A binder for the PRC barrel domain of RimM, a ribosome maturation factor from Thermobifida fusca, faces a chemically mixed surface. Aliphatic side chains, which are favorable to bury, lie on strands and loops beside carboxylates, which are costly to strip of water. The problem is to cover the first kind while accommodating the second.

The target sequence is: PDEFHDHELIGLRVETVDGEAVGEVVDVLHHAQDMLVVSGEKGSEVLVPFVRELVPDVDTAAGRVVIDPPPGL

The starting binder is a nanobody (VHH): QVQLVESGGGLVRTGGSLRLSCAASGSIDSGYLFKWYRQAPGLQREWIATIISTGRVHYASSVEGRFTGSRENEETVYLYLNNLEPEDTAVYYCEVRNIFNGVSYWGQGTQVTVSS

The predicted pose of the binder on its target:
């Protein structure tokens, strides 16, 4: 996907392609691949690979990231 | 193996403050998150805050503004409890969770009692 600095991603709210709220980006990991760490209101966390197939849209101006996880994620 | 010890609980009056600590023994690196929870008698355990390796904290809406989490180092985090009310009475637990493999470790908890 497009190139973003970590600080541009941290704090964005995260929704699914269906419009369901997931949480907020709290960290970006740069290990074997770039990963978004998304923290939800119930204290869950989701680790989302930062690739176009799973993150089809990033709108920093609107404060939003859209993810398309496989079913059951 | 990771072992966790919470401390800093006690009896305080309404409006008082406490600092809870959670110390991990064992190998902790940037792949680990620390989380604070509490559980009042007869209720389900409630998530309070997540402290990530950089020290950023994500709070539950129920405690935002009154509780402050911080990270002293890779193995120790704090939870500052301010303006305590009797409703904050609970056992406070620390969890450390490896974000990559999902393995979690829990402490035994520390009791916080807020008297009116």
């Amino acid at each position: 996907p497009d190139e973003f600095h970590d600080h541009e991603l941290i704090g964005l709210r995260v929704e699914t392609v269906d419009g369901e709220a997931v949480g907020e980006v709290v960290d970006v990991l740069h290990h074997a691949q770039d990963m978004l760490v998304v923290s939800g209101e119930k204290g869950s966390e989701v680790l989302v690979p930062f690739v176009r197939e799973l993150v089809p849209d990033v709108d920093t101006a609107a404060g939003r990231v859209v993810i398309d996880p496989p079913p059951g994620l | 193996q990771v072992q966790l010890v919470e401390s800093g609980g006690g009896l305080v009056r309404t409006g008082g403050s406490l600092r809870l600590s959670c110390a991990a023994s064992g190998s902790i690196d940037s792949g680990y998150l620390f989380k604070w929870y509490r559980q009042a008698p007869g209720l389900q355990r409630e998530w309070i805050a997540t402290i990530i390796s950089t020290g950023r904290v994500h709070y539950a809406s129920s405690v935002e503004g009154r509780f402050t989490g911080s990270r002293e180092n890779e193995e120790t985090v704090y939870l500052y409890l301010n303006n305590l009310e009797p409703e904050d009475t609970a056992v406070y637990y620390c969890e450390v969770r490896n974000i990559f493999n999902g393995v979690s470790y829990w402490g035994q908890g520390t009791q916080v009692t807020v008297s009116s």

Residues are numbered sequentially along each chain, without an antibody numbering scheme. All structures and outcomes here are computed predictions, and none has been checked by experiment. Each mutant is made from the working design, the best sequence so far, and is compared with it.

We begin with His58→Asn in the binder's CDR2. The histidine lies against target Val26 and Ser39 and hydrogen-bonds to the serine. The predicted affinity conferred by His58→Asn trails that of the working design. The mutant cannot be placed on the target with confidence. Asparagine can form hydrogen bonds, but it probably lacks the reach and ring surface that suit histidine to this spot.

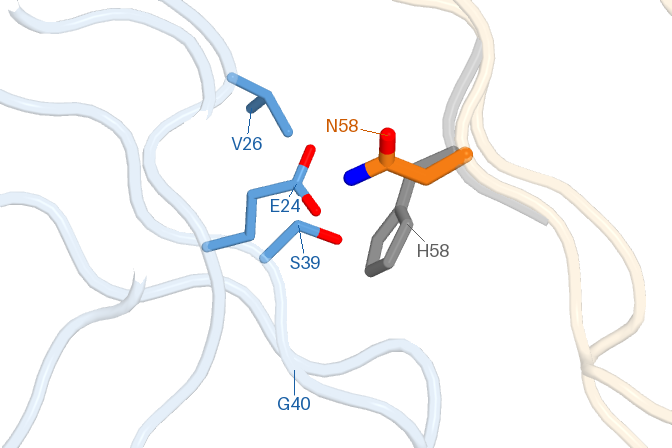
His58→Asn, overlaid on the earlier pose near target Glu24, Val26, Ser39 and Gly40, with the old side chain gray, the new one orange and target residues blue. The close-ups each come from a single predicted structure, whose polar contacts are dashed; the text counts only contacts that most of the models share.

In CDR1, Ser30→Gln replaces a residue that only grazes target His31. With this mutation, predicted binding comes out about equal to that of the working design. The glutamine makes no persistent contact, so its flexible side chain presumably stays in solvent. Serine is retained.

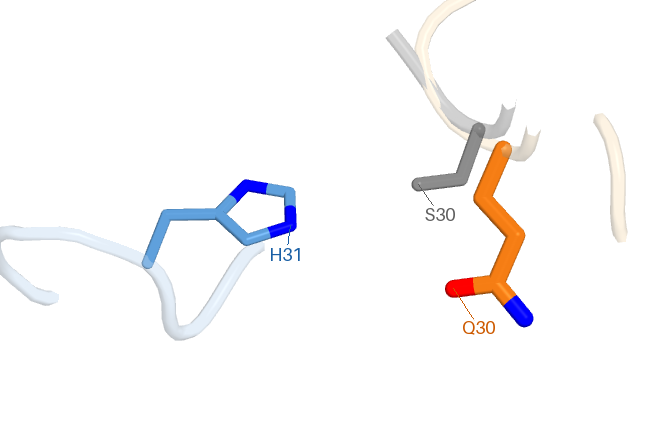
Ser30→Gln beside target His31.

Phe100→Asp alters a CDR3 residue whose ring rests on target Leu29, His31 and Leu47. Introducing it is expected to lower binding to the target. No reliable pose emerges. A small, charged side chain is likely a poor substitute for an aromatic ring over two leucines.

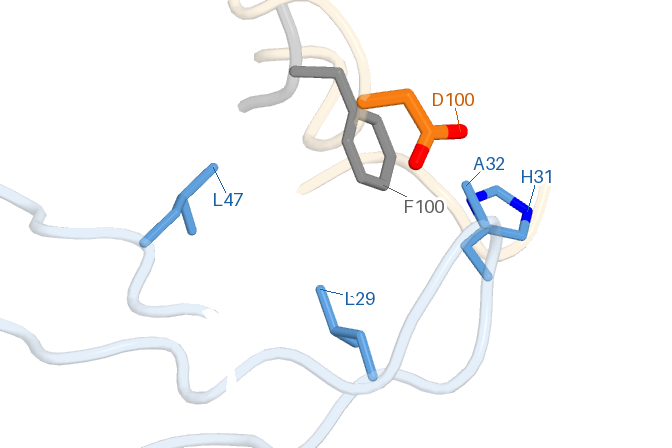
Phe100→Asp with target Leu29, His31, Ala32 and Leu47.

Also in CDR3, Arg97→Gly changes a residue that forms a salt bridge with target Glu45. If you make this mutation, predicted binding goes down sharply. The mutant's placement is uncertain. Glycine offers the carboxylate no countercharge, and it may also loosen the base of the loop.

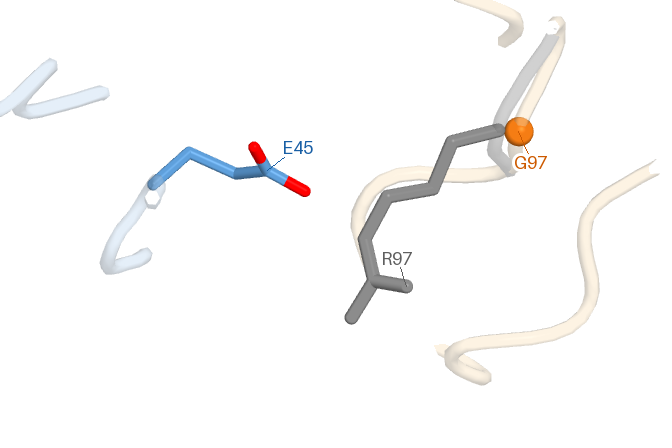
Arg97→Gly, overlaid on the earlier pose, with target Glu45.

Ile52→Thr falls in CDR2, where the isoleucine contacts target Val26 and Asp27. Modelled binding under this mutation is improved. Threonine keeps the contact with Val26 and adds no new one, so the contacts alone do not explain the gain. Possibly a smaller, more polar side chain that is still β-branched sits more comfortably beside the aspartate. Thr52 enters the working design.

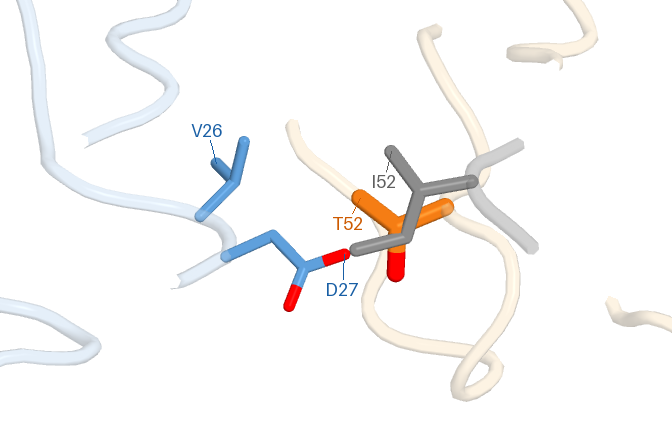
Ile52→Thr with target Val26 and Asp27.

His58→Tyr is made on this background, in which the histidine touches target Glu24, Ser39 and Gly40 and forms hydrogen bonds with Ser39, including its backbone. The predicted affinity conferred by tyrosine falls far below that of the working design. The model finds no convincing pose. Since both a smaller amide and a larger ring lose ground, the position probably depends on the particular size and hydrogen-bonding geometry of imidazole.

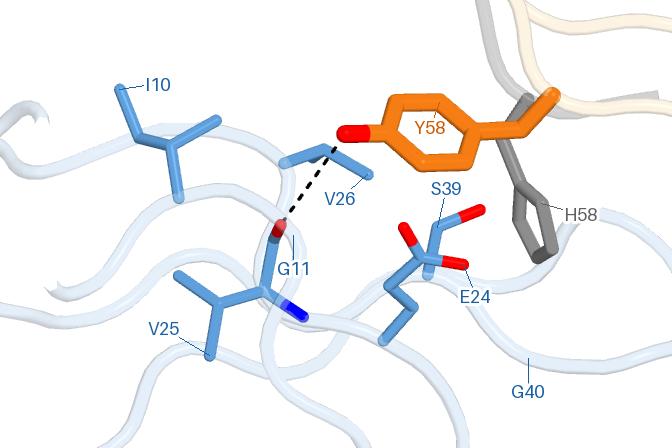
His58→Tyr among target residues including Glu24, Val26, Ser39 and Gly40.

Thr50→Glu changes a CDR2 residue that just brushes target Ser39. With it, binding comes out much weaker in the prediction than for the working design. The complex has no well-defined arrangement. Glutamate may crowd the neighboring side chains or bring an unpaired charge toward an acidic surface. A residue that makes little contact is not necessarily free to vary.

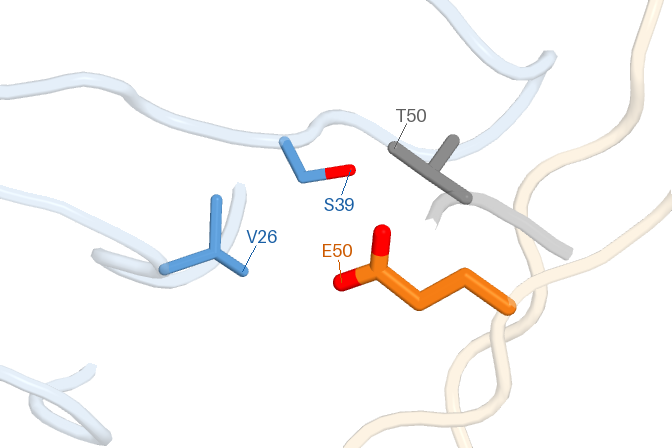
Thr50→Glu near target Val26 and Ser39.

Back in CDR1, Leu33→His replaces a side chain that lies against target Glu45. Introducing histidine is predicted to lower binding greatly. No dependable pose is obtained. Although histidine could in principle hydrogen-bond to glutamate, its flat, polar ring may fit badly where leucine meets the glutamate's aliphatic stem.

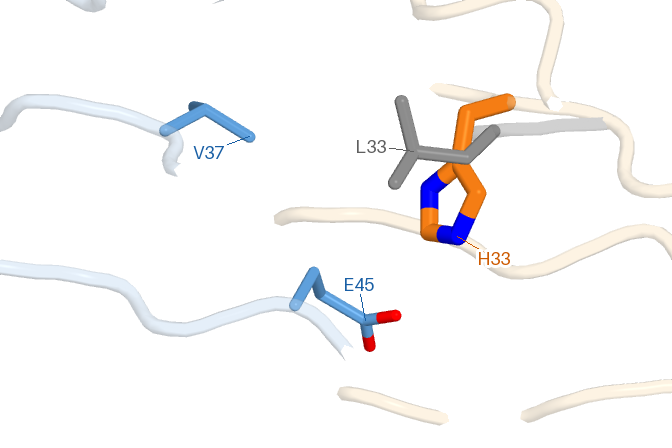
Leu33→His, overlaid on the earlier pose, with target Val37 and Glu45.

Leu33→Asn exchanges the same leucine, with its Glu45 contact, for an amide of similar shape. If you make this mutation, computed binding goes down steeply. The position of the binder is again unresolved. Asparagine branches at the same atom as leucine, which suggests that shape is insufficient without nonpolar character.

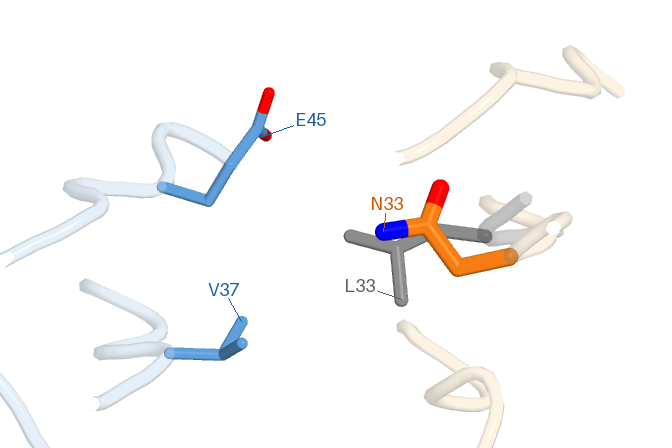
Leu33→Asn, overlaid on the earlier pose, with target Val37 and Glu45.

Arg97→Tyr puts an aromatic ring in place of the arginine, which in the working design both lies against target Glu45 and pairs with its charge. Predicted binding under this mutation is severely impaired. The mutant yields no trustworthy pose. Tyrosine supplies the bulk that glycine lacks, along with a hydroxyl, so the simplest reading of both results is that Glu45 needs a long, positively charged partner here.

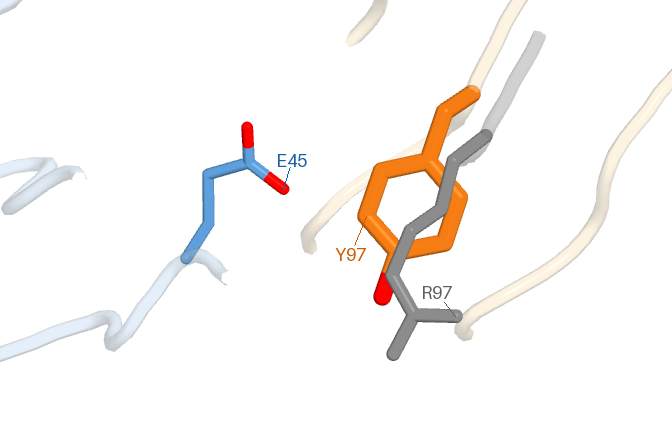
Arg97→Tyr with target Glu45.

Leu33→Val shortens the side chain that meets target Glu45 while keeping it nonpolar. The affinity expected from this mutation trails that of the working design by a wide margin. Its binding mode remains uncertain. Valine branches closer to the backbone and may not reach the target. Together, the histidine, asparagine and valine mutants suggest that both the length and the hydrophobicity of leucine matter.

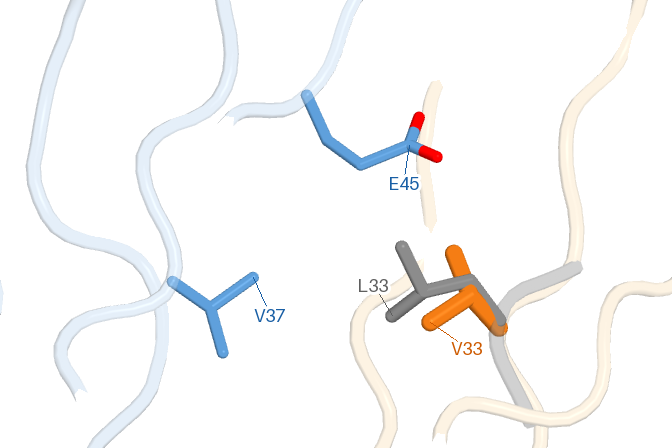
Leu33→Val, overlaid on the earlier pose, with target Val37 and Glu45.

Ser30→Asp alters a CDR1 serine that now has no lasting contact with the target. With aspartate, predicted binding comes out stronger than for the working design. The new residue touches target Leu29 and His31 and hydrogen-bonds to the histidine. A short carboxylate seems to present an acceptor at the right distance, which the longer, neutral glutamine did not. Asp30 joins Thr52 in the working design.

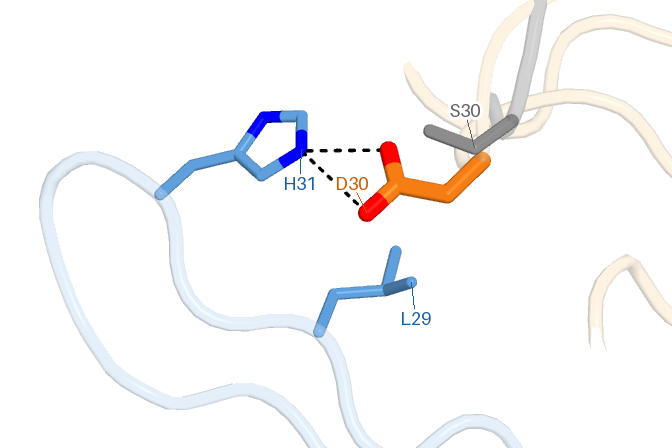
Ser30→Asp with target Leu29 and His31.

Phe100→Ala trims the ring that covers target Leu29, His31 and Leu47 to a methyl group. Introducing it is expected to lower binding. Alanine holds no stable contact, and the binder's neighboring Ile99 also loses touch with Leu29. Because this mutant loses ground without adding a charge, the missing ring surface is a plausible cause for both it and the earlier aspartate mutant.

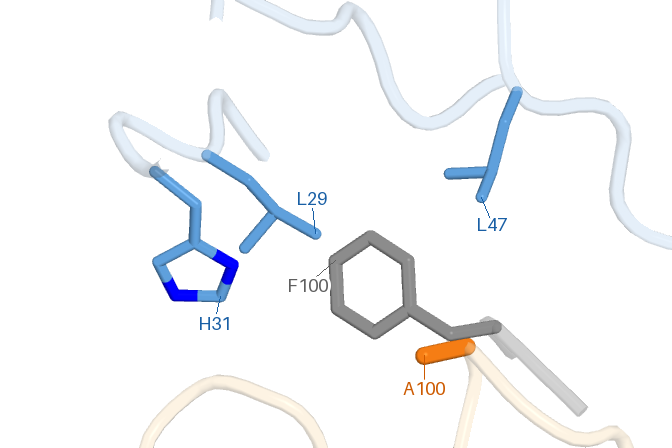
Phe100→Ala with target Leu29, His31 and Leu47.

Asp30→Gly removes the side chain that contacts target Leu29 and hydrogen-bonds to His31. If you make this mutation, modelled binding goes down. Glycine only skims target Asp27 and Leu29, and the hydrogen bond is gone. This supports the inference that aspartate helps through its own interactions, although added loop flexibility could also contribute to the loss.

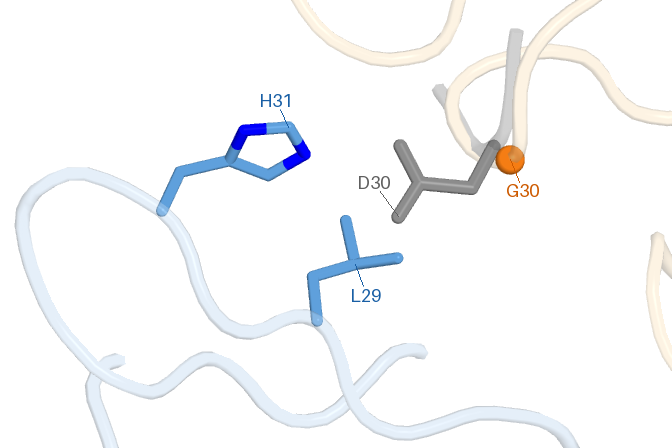
Asp30→Gly with target Leu29 and His31.

In CDR2, Arg56→Asp reverses the charge of a residue that lies across target Ile10 and Val26 and forms a salt bridge with Glu24. Predicted binding under this mutation is strongly impaired. Aspartate scarcely reaches Ile10 and Val26. The binder's His58 also loses its hydrogen bonds to Ser39 and its contact with Gly40, although it gains a contact with Val26, as binder Lys35 does with Glu45. Lost nonpolar cover and repulsion from Glu24 probably combine to shift this part of the interface.

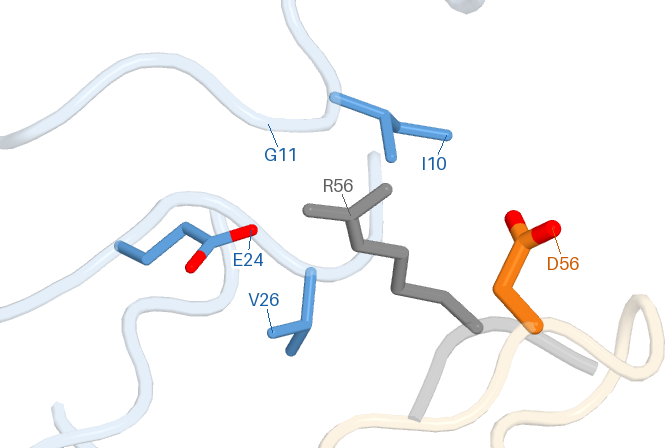
Arg56→Asp with target Ile10, Gly11, Glu24 and Val26.

Arg56→Tyr substitutes a neutral aromatic side chain for the same arginine, which contacts target Ile10 and Val26 and pairs with Glu24. The predicted affinity conferred by tyrosine exceeds that of the working design. The new residue lies against Ile10, Gly11, Glu24 and Val26 and hydrogen-bonds to Glu24. A positive charge thus appears dispensable here, in contrast to position 97. The ring probably covers the nonpolar patch more fully while the hydroxyl satisfies the carboxylate. Tyr56 is carried forward.

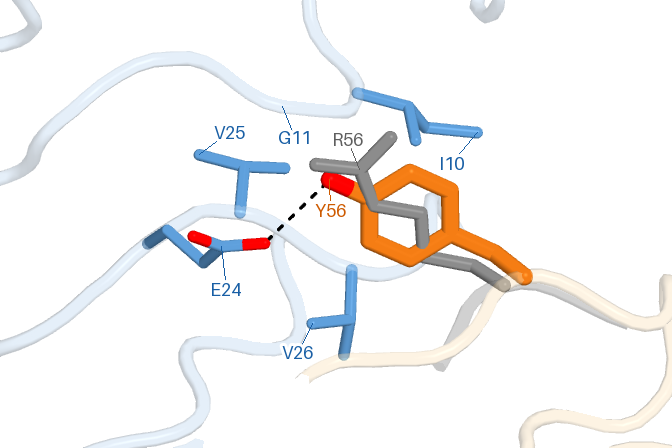
Arg56→Tyr with target Ile10, Gly11, Glu24, Val25 and Val26.

The best design overall combines Ser30→Asp, Ile52→Thr and Arg56→Tyr. It is predicted to bind far better than the starting nanobody, with moderate confidence in the modelled interface.

Its sequence is: QVQLVESGGGLVRTGGSLRLSCAASGSIDDGYLFKWYRQAPGLQREWIATITSTGYVHYASSVEGRFTGSRENEETVYLYLNNLEPEDTAVYYCEVRNIFNGVSYWGQGTQVTVSS

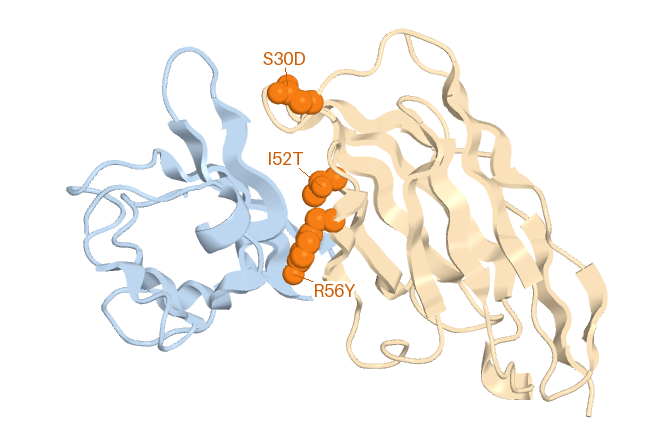
The final complex, with the target pale blue, the binder pale orange and the side chains that differ from the start shown as orange spheres.

The predictions favor a binder that surrounds target Glu45 with positive charge and closely fitting nonpolar surface. Arg97 and Leu33 serve these roles, and every replacement tried at either position carries a large predicted cost. Binder Lys35 adds a salt bridge to Glu45 and a hydrogen bond to the Gly43 backbone, while framework Trp47 rests on target Lys42 and Gly43, though neither binder residue was varied.

Over target Leu29 and Leu47, the predictions favor a large hydrophobic side chain, Phe100, supported by the unvaried Ile99, with a short acceptor, Asp30, for the adjacent target His31. In CDR2 they favor Tyr56 to cover Ile10 and Val26 and donate a hydrogen bond to Glu24, His58 to engage Ser39, and a compact Thr52 beside Val26 and Asp27, where binder Ser53 hydrogen-bonds to the aspartate in the final model. They disfavor acidic residues at binder positions 50, 56 and 100, small side chains at 100, glycine at 30, and either asparagine or tyrosine at 58.